# Substitutions in a minibinder against a CarD family regulator

The target is a bacterial CarD family transcriptional regulator.

Target sequence: MFQIGQMAVYPAHGVGIIESIQEREMGGSPQRFYIMRLLDNDMIIMIPTTNARNIGLRNVIDTTSVPQVYEILSLRPLRLNNQTWNRRYRDYMDKIKTGSPFRVAEVLRDLTLLKTEKELSFGERKMLDTAKNLLVRELSLVNNKKEDEIEAHLQELLGQEEVPRPS

Starting binder sequence: MSEQDRAILQELLDRLVAALRQGGPDNVESVEPGPDGNDLYFVITIVRGDRELQREYLERNREGIAILRRALAQ

Modelled complex:
Amino acid sequence: MFQIGQMAVYPAHGVGIIESIQEREMGGSPQRFYIMRLLDNDMIIMIPTTNARNIGLRNVIDTTSVPQVYEILSLRPLRLNNQTWNRRYRDYMDKIKTGSPFRVAEVLRDLTLLKTEKELSFGERKMLDTAKNLLVRELSLVNNKKEDEIEAHLQELLGQEEVPRPS
Amino acid sequence: MSEQDRAILQELLDRLVAALRQGGPDNVESVEPGPDGNDLYFVITIVRGDRELQREYLERNREGIAILRRALAQ
């Protein structure tokens, strides 16, 4: 159950505020909606209160979980070379659509690492920007810090890959 | 599908069709289907003041209409 005035996260679209709970007739019967305004733009999302869990509406990440987000960004998993671009793009979209900040962090990391190896397509760059903005905005809210400060910290984590040193 | 669920889906379909006929009003309503397109969860999205985003959501309405028509035919 979300409260009026609460911040919440809508999958793929980011952080918003629950401004009200309204009842409207839909199909001849009353339906209750969370009225959520997204912080990034003028989007208003009306979410049926009975569907909120299924849609993936969630609380803003807890401060105690933030280190796990940073840990994911710092990992350098073995690169998977045998997937087609279309399958990889679909996997990234699926992760973003989960609304999980951990899954979004995986997308941001993977696309940032890929960017160091080749030029990203328009779709890949848009997805990189989406994943980055989603994390930066949520982490900025959680840590009560400016978005520029959070972005700089994420860039530091993503750039701290283990560069081989001369032995 | 229940009678009430069918009535809700029919109203959502009617709203999306009306939104396409208006062709980019001050705000655009859209319905989002479930994650895999087979489950019918709905969210009403209102996009105001951003013409590029409005255009994107009008295009999504075409897909939403197809999904709703398929669901109502069952």

Every structure and binding outcome described here is a computational prediction, not a measurement.

## 1. I46M

The binder substitution I46M is predicted to impair binding severely. In the starting design, binder I46 sits on the second strand, where its backbone hydrogen-bonds to that of target I44 and its side chain rests against the same residue. The mutant cannot be placed reliably on the target. Isoleucine's β-branched side chain favors an extended strand, so flexible methionine may support this pairing less well. The starting design remains the current lead.

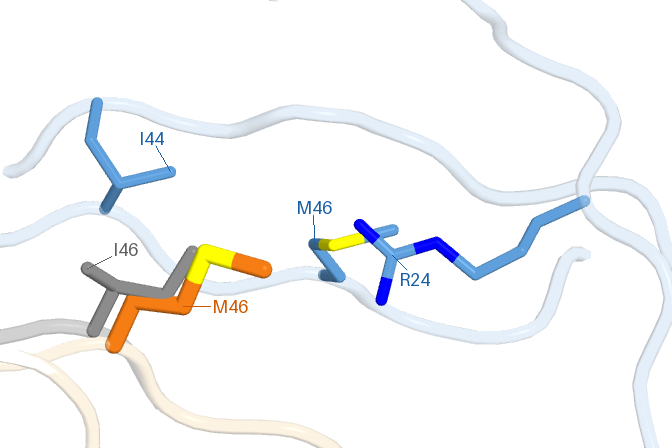
Binder I46M beside target R24, I44 and M46, with the old side chain in gray, the new one in orange and target residues in blue. Dashes in these pictures mark polar contacts in a single prediction; the discussion ignores those that don't recur across predictions.

## 2. E32M

E32M, on the binder's first strand, is predicted to diminish binding sharply. The original glutamate hydrogen-bonds to target Y10, while the mutant has no dependable bound arrangement. Methionine has a similar reach but is a poor partner for a tyrosine hydroxyl, which suggests that the polar end of the side chain matters. The substitution is dropped.

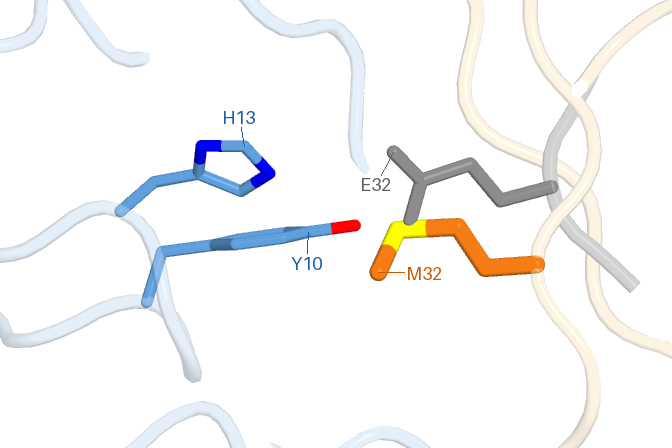
Binder E32M with target Y10 and H13.

## 3. Y41Q

Introducing Y41Q is predicted to impair binding greatly. Binder Y41 lies in the loop leading into the second strand and leans on target N54 and I55. With glutamine there, the binder's position on the target becomes uncertain. Loss of the ring's contacts may contribute, though this alone does not show that a ring is required. The current lead is unchanged.

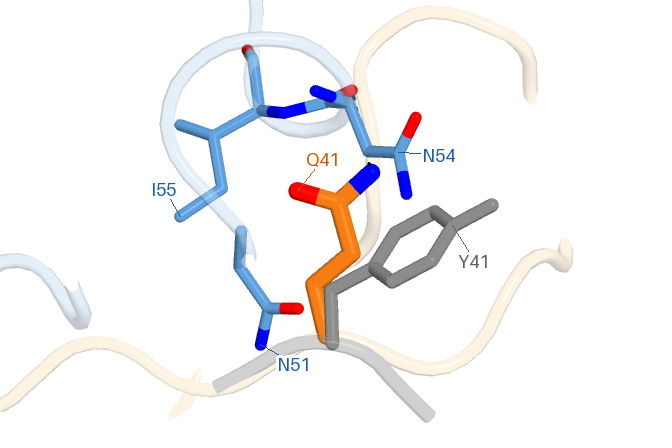
Binder Y41Q near target N51, N54 and I55.

## 4. T45V and L53E

Together, T45V and L53E are predicted to diminish binding heavily. Binder T45, on the second strand, and L53, on the second helix, both touch target M43 in the current lead. No trustworthy complex emerges for the mutant. Valine roughly preserves threonine's shape, so a charged glutamate beside the nonpolar methionine is the likelier problem, but the effects are not separated. Neither substitution is kept.

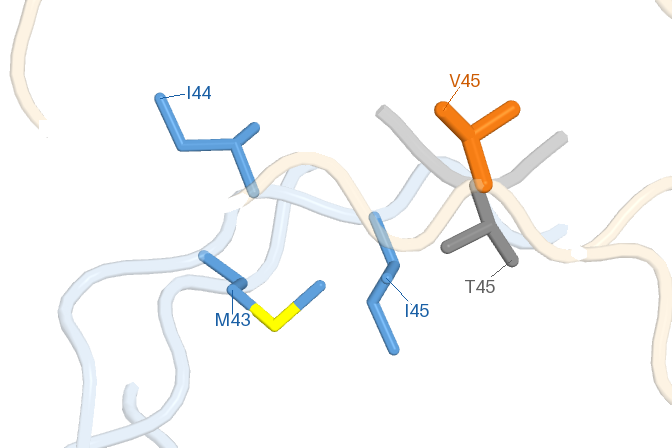
The binder's T45V substitution with target M43, I44 and I45.

## 5. L53G

On its own, L53G is predicted to impair binding by a wide margin. Glycine removes the binder side chain that meets target M43 and also tends to destabilize helices. The mutant's placement is too uncertain to distinguish these explanations. Like the preceding mutant, it is consistent with a need for a nonpolar, helix-friendly residue here, and the leucine stays.

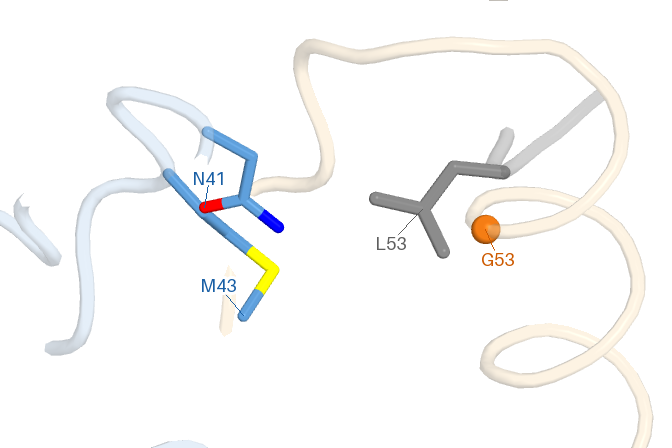
Binder L53G alongside target N41 and M43.

## 6. F42I and T45S

The mutant combining F42I and T45S is predicted to diminish binding markedly. In the current lead, binder F42 lies against target F33 and P48 from the loop, and binder T45 meets target M43. Isoleucine lacks the flat aromatic face, while serine gives up a methyl group and some strand preference. Either loss could explain why no convincing complex appears. Both substitutions are discarded.

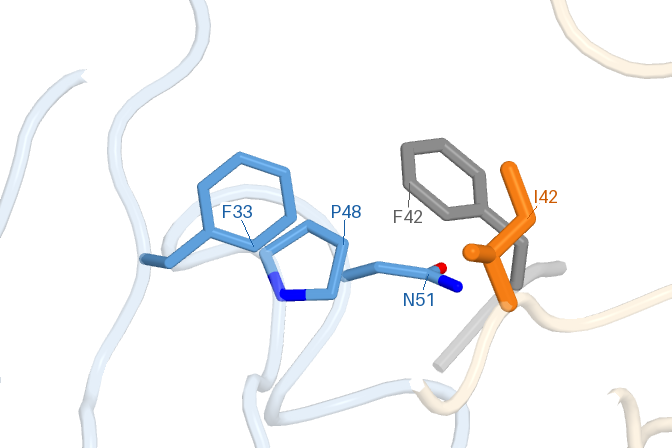
The binder's F42I substitution with target F33, P48 and N51.

## 7. E11V

E11V, in the binder's first helix, is predicted to impair binding strongly. The glutamate lies along target M26 and hydrogen-bonds to the backbone of target G27. Valine is shorter, cannot make that side-chain bond and is less suited to a helix. Any of these could matter, but the mutant gives no reliable interface to inspect. The starting design is still the current lead.

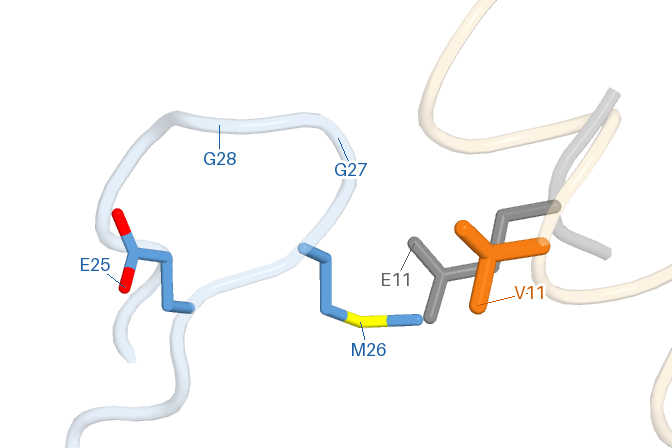
Binder E11V next to target E25, M26, G27 and G28.

## 8. F42Y and T45I

Pairing F42Y with T45I is predicted to improve binding. Binder Y42 preserves the ring's contacts with target F33 and P48. The new isoleucine still touches target M43 and now also reaches target I45. Elsewhere, binder R48 comes close to target R37, a potentially repulsive pairing.

A larger, nonpolar, β-branched residue plausibly suits this hydrophobic stretch of target strand better than threonine, although neither substitution can be credited separately. Both are carried forward in the new current lead.

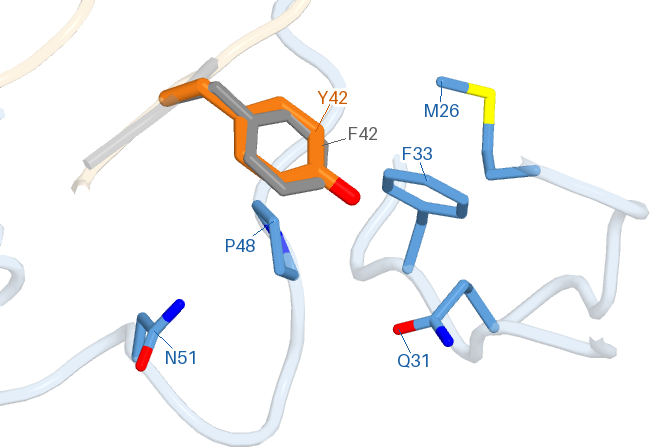
The binder's F42Y substitution among target M26, Q31, F33, P48 and N51.

## 9. Y41E

Relative to the updated lead, Y41E is predicted to diminish binding. Binder Y41 now spans target N51, N54 and I55, whereas glutamate engages only N54, touching it and forming a hydrogen bond. Binder R48 also gains a backbone hydrogen bond with target D42. These additions apparently do not offset the narrower contact or the introduced charge, and the mutant is set aside.

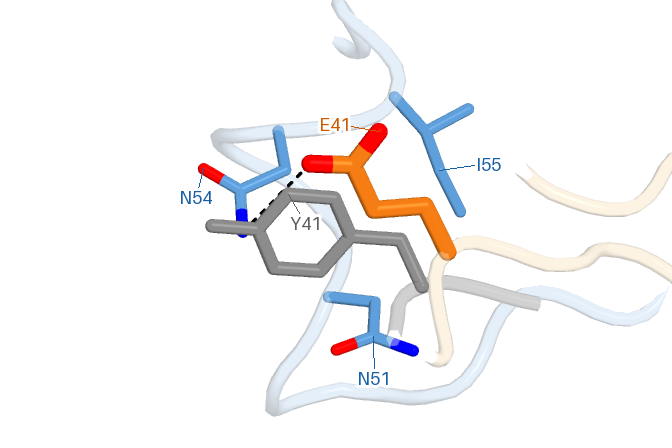
Binder Y41E with target N51, N54 and I55.

## 10. I44L

The second-strand substitution I44L is predicted to impair binding. Both versions of this binder residue touch target M26, F33 and M46 and pair with the backbone of target M46, so the contacts do not explain the difference. Leucine's lower strand preference or different shape may be responsible. The current lead keeps its isoleucine.

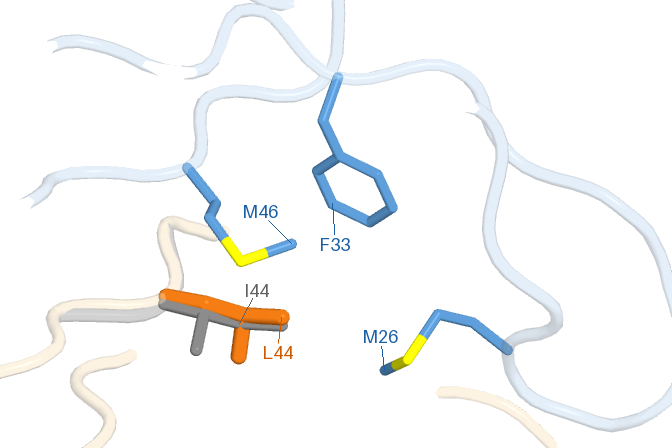
Binder I44L against target M26, F33 and M46.

## 11. E32Y and Y42L

E32Y and Y42L are jointly predicted to diminish binding severely. In the current lead, binder E32 only grazes target Y10 and H13, while binder Y42 rests on target F33 and P48. The mutant has no well-defined position on the target. The result fits a preference for an aromatic ring at binder position 42, but extra bulk at position 32 could also be at fault. Neither change is retained.

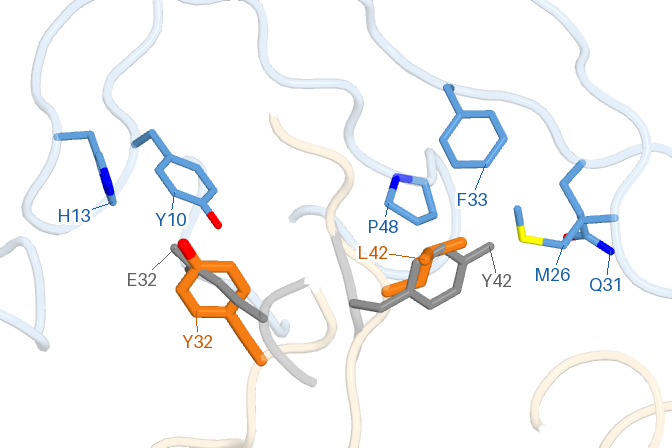
Binder Y42L and E32Y with target Y10, H13, M26, Q31, F33 and P48.

## 12. Y41N

Y41N is predicted to boost binding. The binder trades tyrosine's broad contact with target N51, N54 and I55 for an asparagine that touches and hydrogen-bonds to N51. Binder R48 also settles against target I44.

Since glutamate and, in the starting design, glutamine both fare poorly here, polarity alone is not enough. The shorter amide may have the reach or backbone preferences that suit this loop beside the target's asparagines. This mutant becomes the current lead.

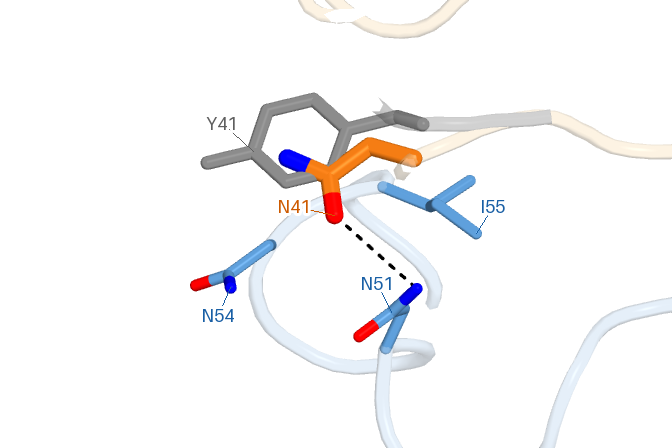
Binder Y41N beside target N51, N54 and I55.

## 13. D39L

D39L, in the same binder loop, is predicted to improve binding greatly. Neither aspartate nor leucine makes a persistent contact with the target, so direct interactions do not account for the gain.

The differences appear elsewhere. Binder E32 now rests against target H13, and binder N41 moves its hydrogen bond from target N51 to N54, which it also touches. Binder Y42 loses contact with target F33, and binder Y57 loses its hydrogen bond to target H13. Replacing the aspartate may alter the loop's shape and so the way the binder sits. D39L joins the current lead.

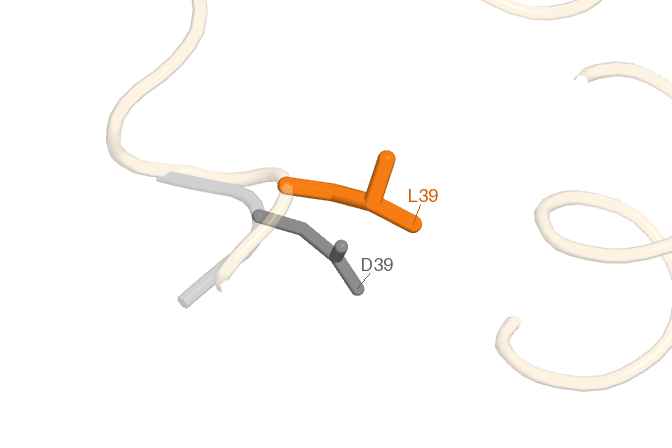
Binder D39L, with no target residue near enough to be shown.

## 14. I8H and I45L

Combining I8H with I45L is predicted to impair binding substantially. On the first helix, binder I8 only brushes target M26 and G27, and histidine makes fuller contact with M26. Leucine at binder position 45 keeps the contacts with target M43 and I45.

Elsewhere, binder N41 gains contact with target I55, and binder Y42 with target F33. However, binder E32 loses its hydrogen bond to target Y10 and its packing against H13, and the backbone hydrogen bond between binder L40 and target N51 disappears. These losses may outweigh the gains, but cannot be assigned to either substitution. The current lead stands.

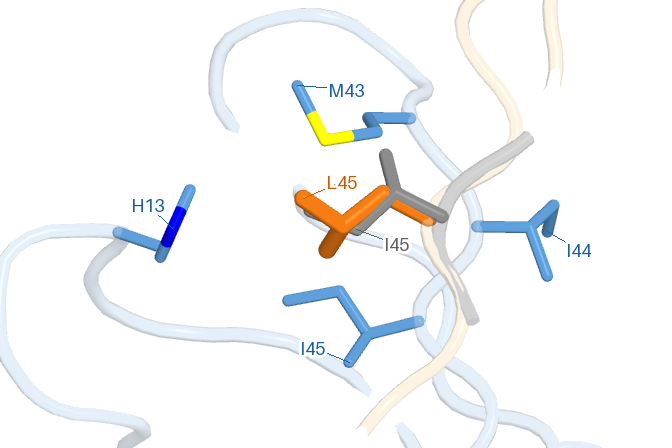
The binder's I45L substitution with target H13, M43, I44 and I45.

## 15. Y42E

The single substitution Y42E is predicted to diminish binding drastically. Binder Y42 lies against target M26 and P48 and makes a backbone hydrogen bond to target N51, whereas glutamate merely skims P48.

The binder's first helix also loses contacts: A7 leaves target G27, and E11 parts from target M26 and G27. New interactions form, with binder Q22 hydrogen-bonding to target R24, binder E29 making a salt bridge to that arginine, and binder P35 meeting target P11. The pattern suggests that exchanging the ring for a charge at this nonpolar patch shifts the whole binder. Tyrosine is kept.

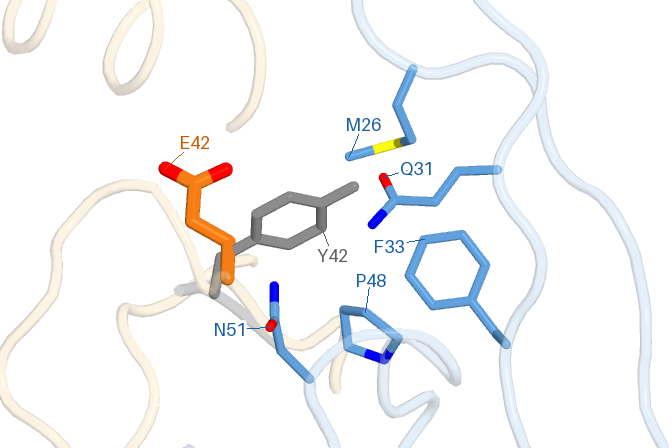
Binder Y42E among target M26, Q31, F33, P48 and N51.

## 16. E32Y and G34V

E32Y together with G34V is predicted to impair binding. Binder E32 hydrogen-bonds to target Y10 and H13 in the current lead, and binder G34, in the following loop, lightly touches target I55. Neither replacement holds a lasting contact with the target. Binder P35 also leaves target I55, although binder Y57 regains its hydrogen bond to target H13.

Losing the glutamate's polar interactions would fit the E32M result, but valine may also restrict the loop. Both substitutions are left out.

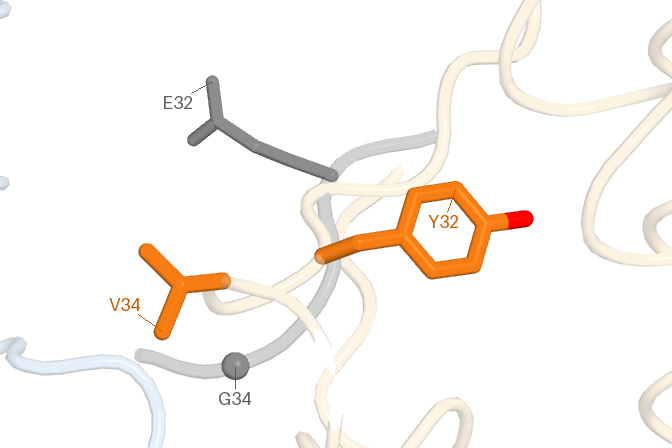
Binder E32Y and G34V, with the earlier binder superimposed on the new pose and no target residue close enough to draw.

## The resulting design

The best design overall is mutant 13, which carries D39L, Y41N, F42Y and T45I. Together these substitutions are predicted to improve binding greatly over the starting design, and the interface is modelled with confidence.

Final binder sequence: MSEQDRAILQELLDRLVAALRQGGPDNVESVEPGPDGNLLNYVIIIVRGDRELQREYLERNREGIAILRRALAQ

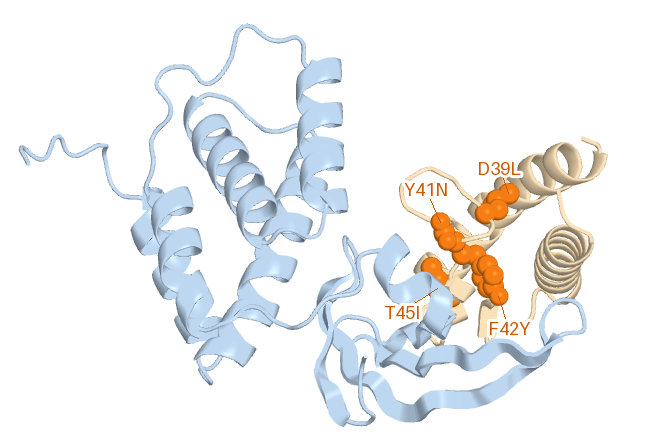
The whole final complex, with the target in pale blue, the binder in pale orange and the side chains that differ from the start as orange spheres.

## What this target wants from a binder

The predictions favor a nonpolar, β-branched strand paired with the target's own. Binder I44 and I46 make backbone hydrogen bonds to target M46 and I44, respectively. Binder V43, which is never varied, meets target Y10, I45, I47 and I55, while binder I45 joins L53 and Y57 around target M43.

In the preceding binder loop, the predictions favor an aromatic ring at position 42 against target M26 and P48, and a short, neutral asparagine at 41 near target N51 and N54. Leucine is preferred to aspartate at 39, apparently through an indirect effect. Glutamate is favored at binder position 11, reaching the target G27 backbone, and at 32, reaching target Y10 and H13.

The predictions argue against replacing those glutamates with nonpolar residues, putting glutamate at binder position 41 or 42, using glutamine at 41, or removing the side chain at 53. Even conservative replacements of the strand's isoleucines, such as I44L and I46M, are predicted to diminish binding, so side-chain shape appears to matter here as well as hydrophobicity.